# Shaping a minibinder against a Pseudomonas Sel1 repeat protein

The target, a Sel1 repeat family protein from Pseudomonas or one domain of it: MNYLAISLLFMLSSHAEAQLDAQQKIAKNEGIILYNQYKATSAISFLTIAAEAGDAEAQYYLGEALRAKNHYMNIAARKWYEASAGQNYLYAMVQLGRIEHDLCDISNECPASQKAPIDWLNQAKQLAQQKANAGDAEAMYIMYEITLDDTWLERSATSGNALAQYWLATSLKQGEGFLLP

The starting design, a 68-residue minibinder: MVKLTENDQDFLELVKAKIRAEDDPERREKIADAAVLSFRFSTKPGQGVLEKMAYIRSELEEVIRRMQ

Co-folded model of the target and the binder:
């Protein structure tokens, strides 16, 4: 395989999310903005447009909006998290892997799943480790979320991940217990 | 000053009800932890998220304390 073929394959992989048309990209961006404004119900219709087009990030955010509307994991949210995780979207894998810590578990209301939560976490850890070794700061953050090893949080922040920088600056960490001041 | 949205207020009352219905003290703490952590998985947490988490935790711990 020559440099041109390798470059084209890499460029195609880099544009997987760019397969959305212009209207779908606008809908995705609007849905994410609404979700981040805590307007989960309003975000759903916009996120659905991009999620049905196969966009893994939109599928993750749609799962987030559906879970937030319900306050915990439900059948609709799990479906979209699974679609996103099936495309190797790390945050979706982590959400599926942490279902035993979701309020649905305590209430015996968690939707049925074919894959055990630990299998999702192991799959996420393997993929995140590979990406982190390649310098991906977001993957380093995911390694922290899975392992609760502060070294990963520090590496992620040093590598430019804004969320990791935020947690270190506020001295809030999951690994030492609770996130309360 | 922390302001909860109507949705956040409904969520807090739902969680309090779940804690009050739980007889196992360890499970009460797990419910509180899960409720507080439900805000953490935002890819872009707003400044008010941490204040909301702290407020919700304080409210839930008070419910648990009164049950002991």

The site is mostly helical. It includes the target's aromatic Y35, Y38, H71, Y72, Y166 and W167, aliphatic L103, I106 and L163, and charged R67, R98, D102 and E109. Every structure and outcome here comes from computation, and none from experiment.

Each round makes replacements in the current lead, the best design so far. At first this is the starting design, which has no reliable modelled pose on the target.

## Round 1: D33→E/F41→T

In the binder's helix 2, an acid is lengthened and an aromatic ring gives way to a small polar group. Neither old residue has known contacts. With D33→E/F41→T, the binder likely ranks alongside the current lead. The pose stays uncertain, and the pair is dropped.

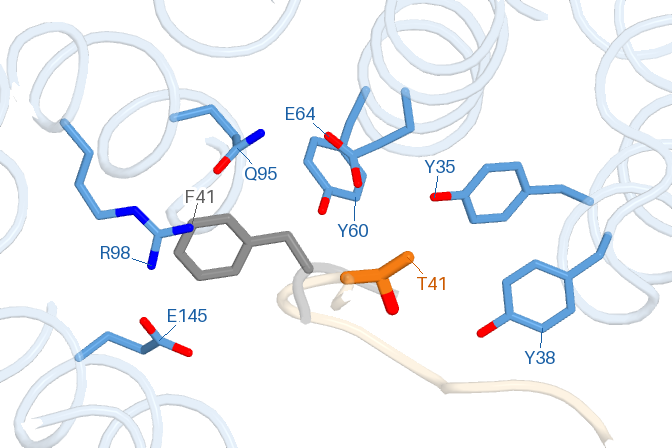
F41→T near target Y35, E64 and R98, with the old side chain gray, the new one orange and the target's residues blue. These views use one predicted model apiece and draw its polar contacts as dashes; the text counts only contacts that most of the models share.

## Round 2: V15→E/R57→M

The binder gains an acid in helix 1 and loses a positive charge in helix 3, at positions with no established partners. Predicted affinity turns out lower, so neither replacement stays. With no dependable pose, contacts cannot explain the decline.

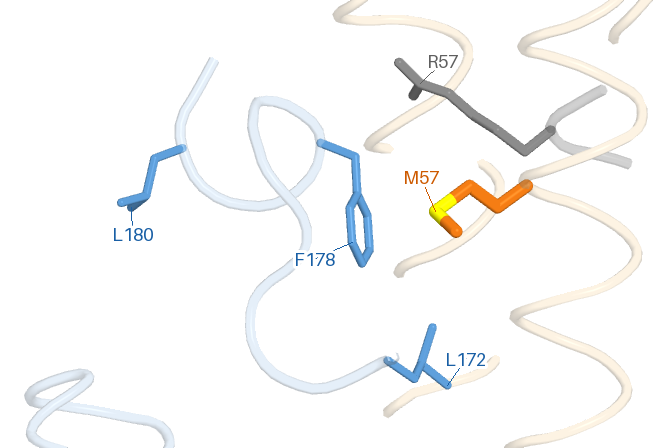
R57→M with target L172, F178 and L180.

## Round 3: K18→L/F41→L

Leucine replaces a lysine in the binder's helix 1 and a phenylalanine in helix 2, neither yet placed against the target. The variant is predicted to perform on par with the current lead. It finds no clear pose and is set aside.

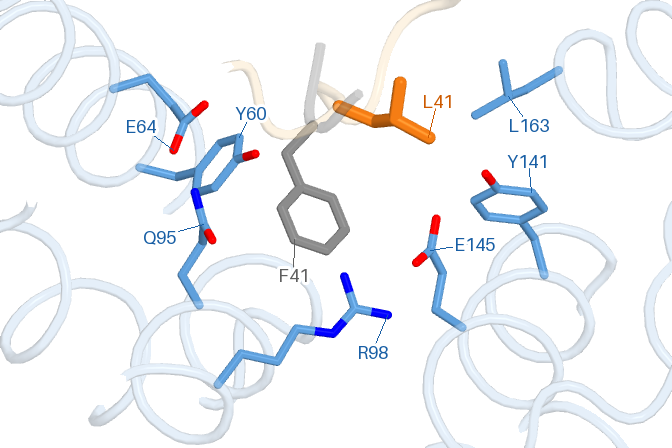
F41→L with target E64, Q95 and R98.

## Round 4: K18→Y/T43→K

Binder K18 becomes aromatic, while T43, in the loop after helix 2, becomes positive. Their original contacts are unknown. With both changes, the binder likely ranks below the current lead. The pose is still unresolved, and the pair is discarded without a structural explanation.

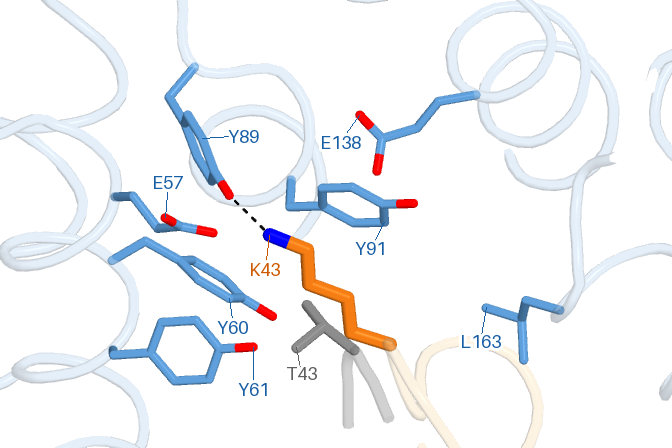
T43→K with target E57, Y60 and Y91.

## Round 5: F41→Y/T43→F

Binder positions 41 and 43, still without assignable contacts, receive a hydroxyl and a ring respectively. Computed affinity is essentially unchanged. The extra aromatic surface does not settle the pose, and the starting design remains the lead.

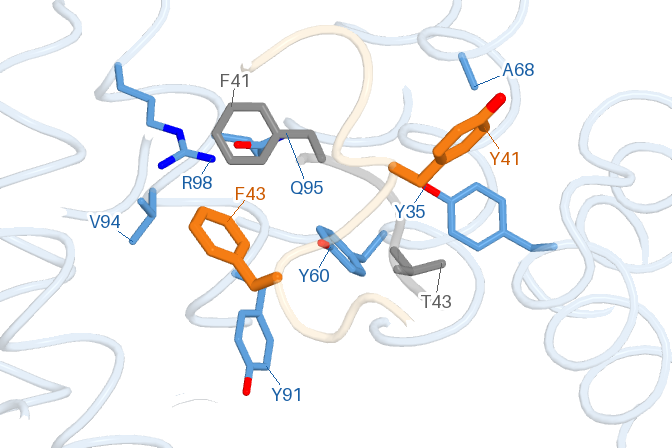
F41→Y/T43→F with target Y35, Y91 and R98, the old binder overlaid on the new pose.

## Round 6: K18→W

Binder K18, with no known partner, alone becomes tryptophan. The variant is predicted to perform worse than the current lead and is dropped. There is no trustworthy pose to interpret, but neither aromatic residue tried here has appeared in an improved design.

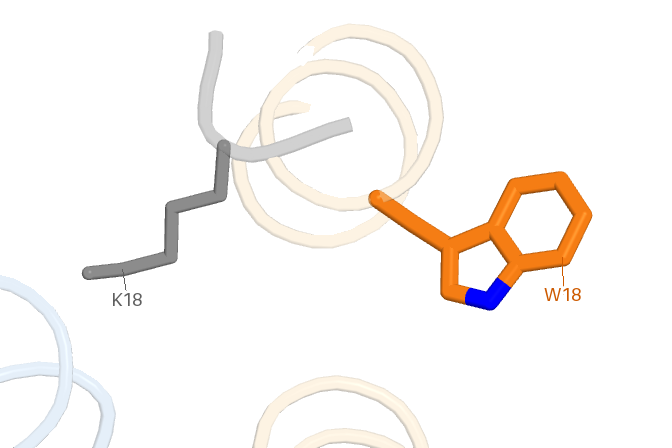
K18→W, the old binder overlaid on the new pose, with no target residue near enough to draw.

## Round 7: F11→Y

A hydroxyl is added to F11 in the binder's helix 1, whose contacts are undefined. With F11→Y, the binder likely ranks alongside the current lead. The model does now place the tyrosine against target H71 and L103, but this brings no clear gain, so phenylalanine stays.

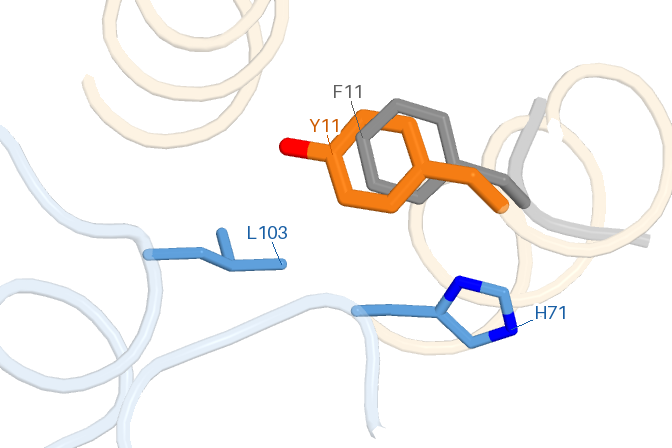
F11→Y with target H71 and L103.

## Round 8: K44→S

In the binder's loop, a long, positive lysine with no defined contacts becomes a neutral serine. Predicted affinity turns out far higher, and this variant becomes the current lead.

The binder now has a well-defined pose. Its S44 lies against target Y35 and Y38, with a backbone hydrogen bond to Y38. A plausible reading is that lysine's charge is awkward to bury beside these rings, whereas a neutral polar residue lets the loop settle there.

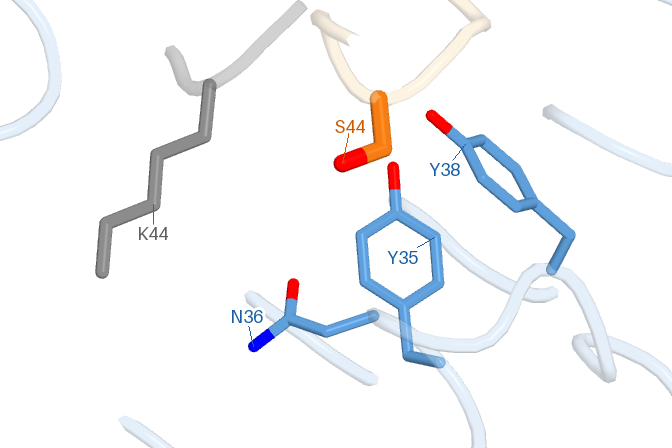
K44→S with target Y35, N36 and Y38, the old binder overlaid on the new pose.

## Round 9: F41→T

Binder F41 now rests against target R98 and makes a backbone hydrogen bond to target Q95. The threonine variant is predicted to perform far worse than the current lead and is rejected.

The pose shifts, taking the new threonine to target Y35. Binder N7, L14 and K18 lose their packing on target K69, Y72 and L103 respectively, and new contacts elsewhere do not compensate. Threonine probably offers the arginine too little, having neither a broad face nor a negative charge. The same replacement looked harmless in round 1, perhaps because there was no settled pose to lose.

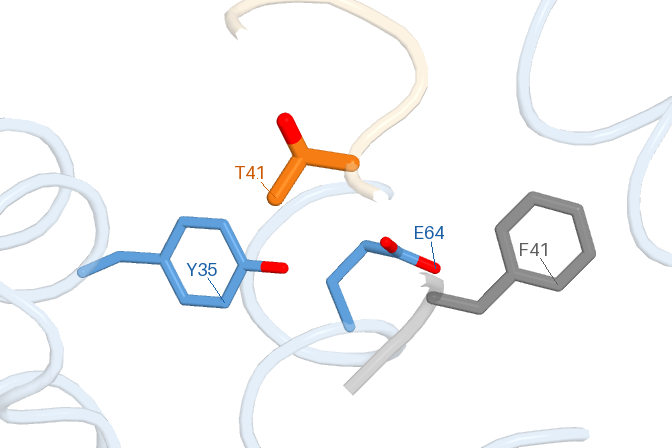
F41→T with target Y35 and E64, the old binder overlaid on the new pose.

## Round 10: D8→Y/M53→Y

Binder D8, in helix 1, hydrogen-bonds to target H71, while M53, in helix 3, only grazes target F178. With tyrosine at both, the binder likely ranks far below the current lead, and the pair is dropped.

The rings at 8 and 53 meet target Y38 and L172, but in a shifted pose where binder K18 loses its salt bridge to target E109. Giving up the bond to H71 may be responsible, though either tyrosine could have displaced the binder.

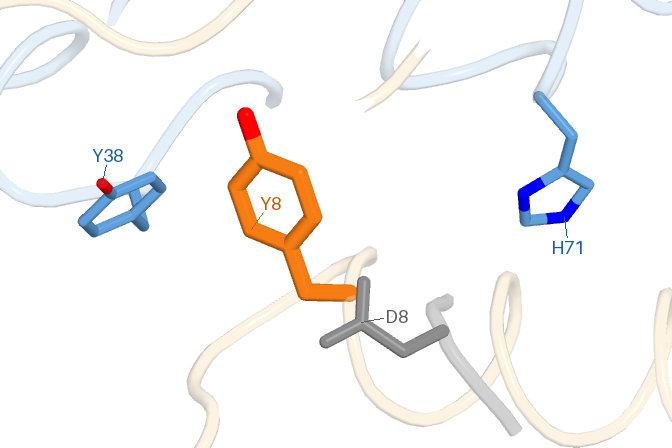
D8→Y with target Y38 and H71.

## Round 11: R57→H

Binder R57, in helix 3, only brushes target P181. Predicted affinity with histidine is about the same, so arginine stays. The shorter side chain makes no lasting contact, suggesting that this position is peripheral.

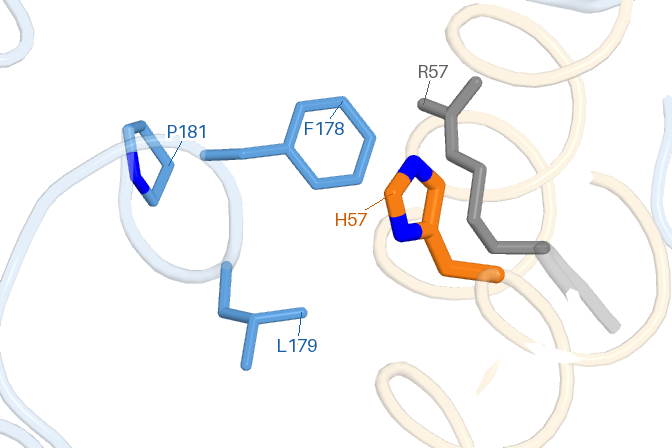
R57→H with target F178, L179 and P181.

## Round 12: F39→G

Binder F39, in helix 2, packs against target H71, and glycine removes its whole side chain. The variant is predicted to perform far worse than the current lead and is discarded. No reliable pose remains. The lost ring contact is a likely cause, although glycine may also loosen the helix or the binder's core.

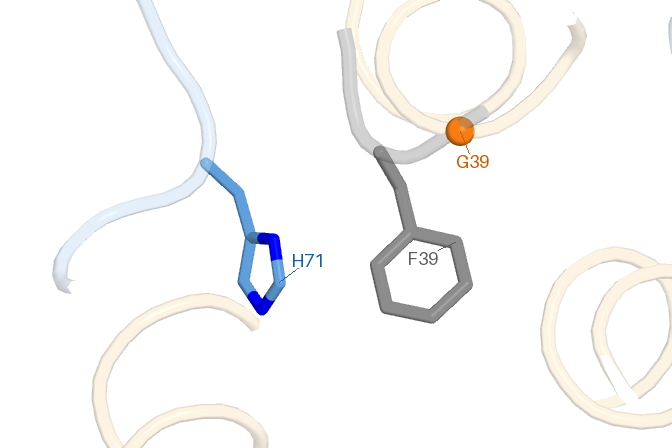
F39→G with target H71, the variant overlaid on the earlier design's pose.

## Round 13: L37→F/F41→D

In the binder's helix 2, L37 touches target H101, and F41 sits against target R98 with its backbone bonded to target Q95. With L37→F/F41→D, the binder likely ranks above the current lead, and both replacements are carried forward.

Binder F37 spans target R98, H101 and L180. Binder D41 keeps the backbone bond and forms a salt bridge with R98. The pair seems to divide the work, with the ring supplying packing and the acid supplying the opposite charge. Neither was tried alone, so the credit is shared.

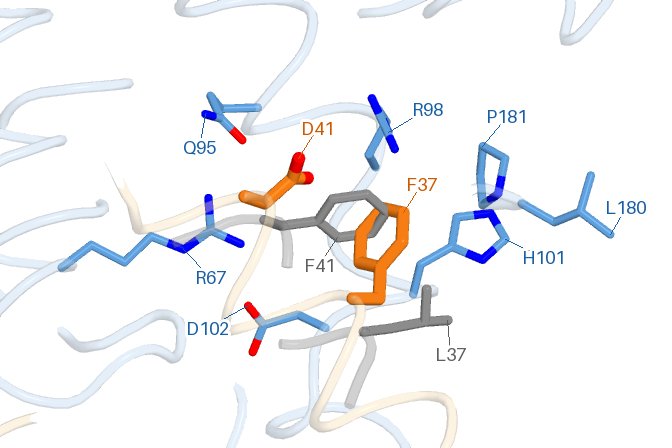
L37→F/F41→D with target R67, Q95, R98 and H101.

## Round 14: A35→S/S42→N

Both positions lie in the binder's helix 2. A35 skims target L103, while S42 fits against target R67 and H71 and hydrogen-bonds to H71. Predicted affinity turns out far lower, and neither replacement is kept.

Binder S35 still just reaches L103, but N42 has only glancing contacts and lacks the hydrogen bond. Binder N7 and S44 also lose their packing on target K69 and Y35. Asparagine may be too large for the serine's niche, though a cost from A35→S cannot be excluded.

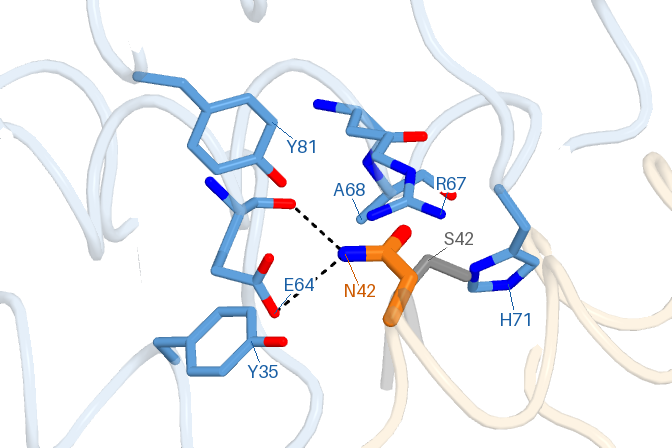
S42→N with target Y35, R67 and H71.

## Round 15: L50→E

Binder L50, in helix 3, lies on target W167 and T170. The glutamate variant is predicted to perform on par with the current lead, so leucine is retained.

Glutamate keeps the T170 contact and hydrogen-bonds to target Y166, but leaves W167. Binder Q47 also loses a backbone bond to target Y38. The gains and losses appear to cancel.

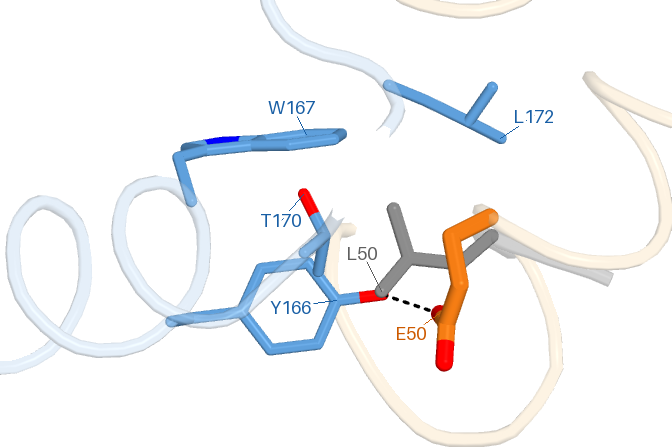
L50→E with target Y166, W167 and T170.

## Round 16: F37→Y/F39→D

Binder F37 covers target R98, H101 and L180, and F39 leans on target H71. With both made more polar, the binder likely ranks far below the current lead, and the pair is rejected.

In a shifted pose, binder Y37 keeps H101 and hydrogen-bonds to target Q95, while D39 hardly reaches H71. Binder D8 and F11 lose their contacts with target H71 and Y72. Round 12 makes the missing ring at 39 a reasonable suspect, but the tyrosine may contribute.

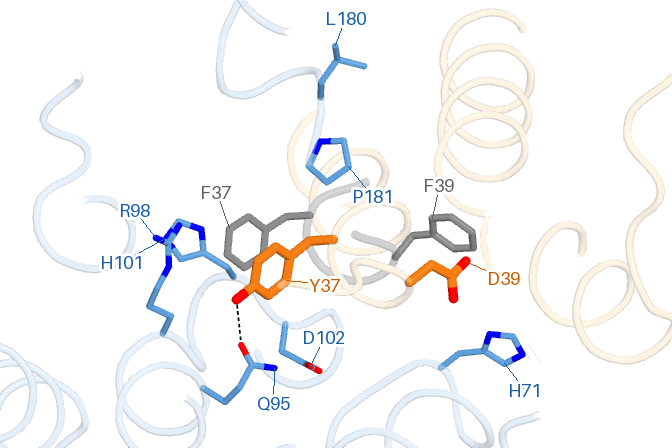
F37→Y/F39→D with target H71, Q95, R98 and H101.

## Round 17: N7→W/S44→Q

Binder N7, in helix 1, touches target K69. In this lead, binder S44 packs on target Y35 and Y38, with a backbone hydrogen bond to Y35 and a hydrogen bond to target N36. Computed affinity turns out higher, and the variant becomes the current lead.

Binder W7 covers target A68 as well as K69. Binder Q44 stays against both tyrosines and hydrogen-bonds to the backbone of Y35. Elsewhere, binder R27 and V49 gain target I106 and W167, the backbone of binder D41 switches from target Q95 to R67, and binder Q47 loses its backbone bond to Y38.

Broader packing may explain the gain, but the replacements cannot be credited separately. Since glutamine fits at 44, lysine's problem was probably more its charge than its size.

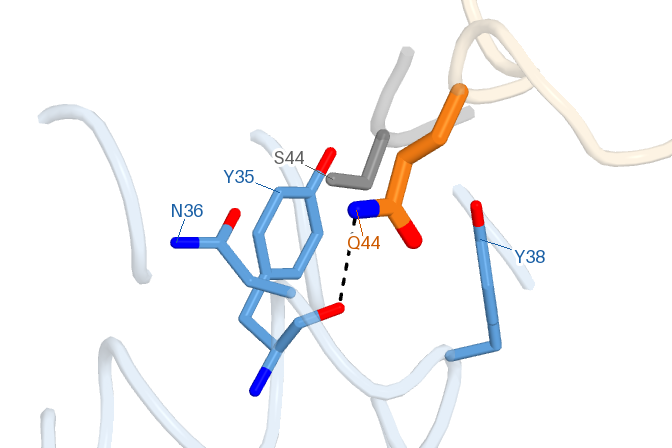
S44→Q with target Y35, N36 and Y38.

## Round 18: P45→E

Binder P45, in the loop, nestles against target L163, Y166 and W167 and makes a backbone hydrogen bond to target Y38. The glutamate variant is predicted to perform on par with the current lead, and proline stays.

Glutamate retains L163 and Y166 but loses W167 and the backbone bond. Binder G46 and V49 also lose their contacts with Y166 and W167. These losses do not explain why the outcome holds level.

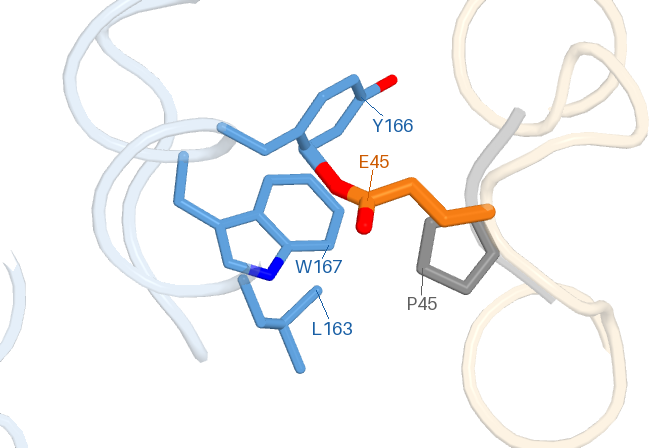
P45→E with target L163, Y166 and W167.

## The overall best design

The best design comes from round 17 and carries N7→W/L37→F/F41→D/K44→Q. It is predicted to bind far better than the starting design, through a confidently modelled interface.

Its sequence: MVKLTEWDQDFLELVKAKIRAEDDPERREKIADAAVFSFRDSTQPGQGVLEKMAYIRSELEEVIRRMQ

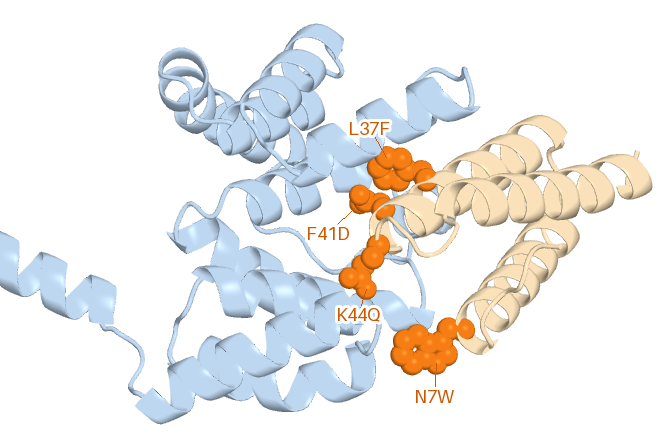
The whole final complex, with the target pale blue, the binder pale orange and side chains that differ from the start as orange spheres.

## What this target wants from a binder

The predictions favor a neutral polar residue at binder position 44, serine or glutamine, against target Y35 and Y38. In helix 2, they favor phenylalanine at 39 and a small hydrogen-bonding serine at 42, both meeting target H71. They also favor phenylalanine at 37 paired with aspartate at 41, the ring lying on target R98 and H101 and the acid bridging to target R67 and R98.

In the modelled helix 1, binder W7 covers target A68 and K69, D8 bonds to target H71, F11 and L14 pack on target Y72, and K18 pairs with target E109. The binder's loop and helix 3 meet target W167 through P45, V49 and L50. Glutamate is tolerated at 45 or 50, as is histidine at 57, without predicted gain.

The predictions argue against lysine at 44, threonine at 41 and glycine at 39, each isolated by a single replacement, and less firmly against tryptophan at 18, tested without a reliable pose. D8→Y/M53→Y, A35→S/S42→N and F37→Y/F39→D are strongly disfavored as pairs. Each removes a contact with target H71, which suggests that those contacts are especially worth preserving.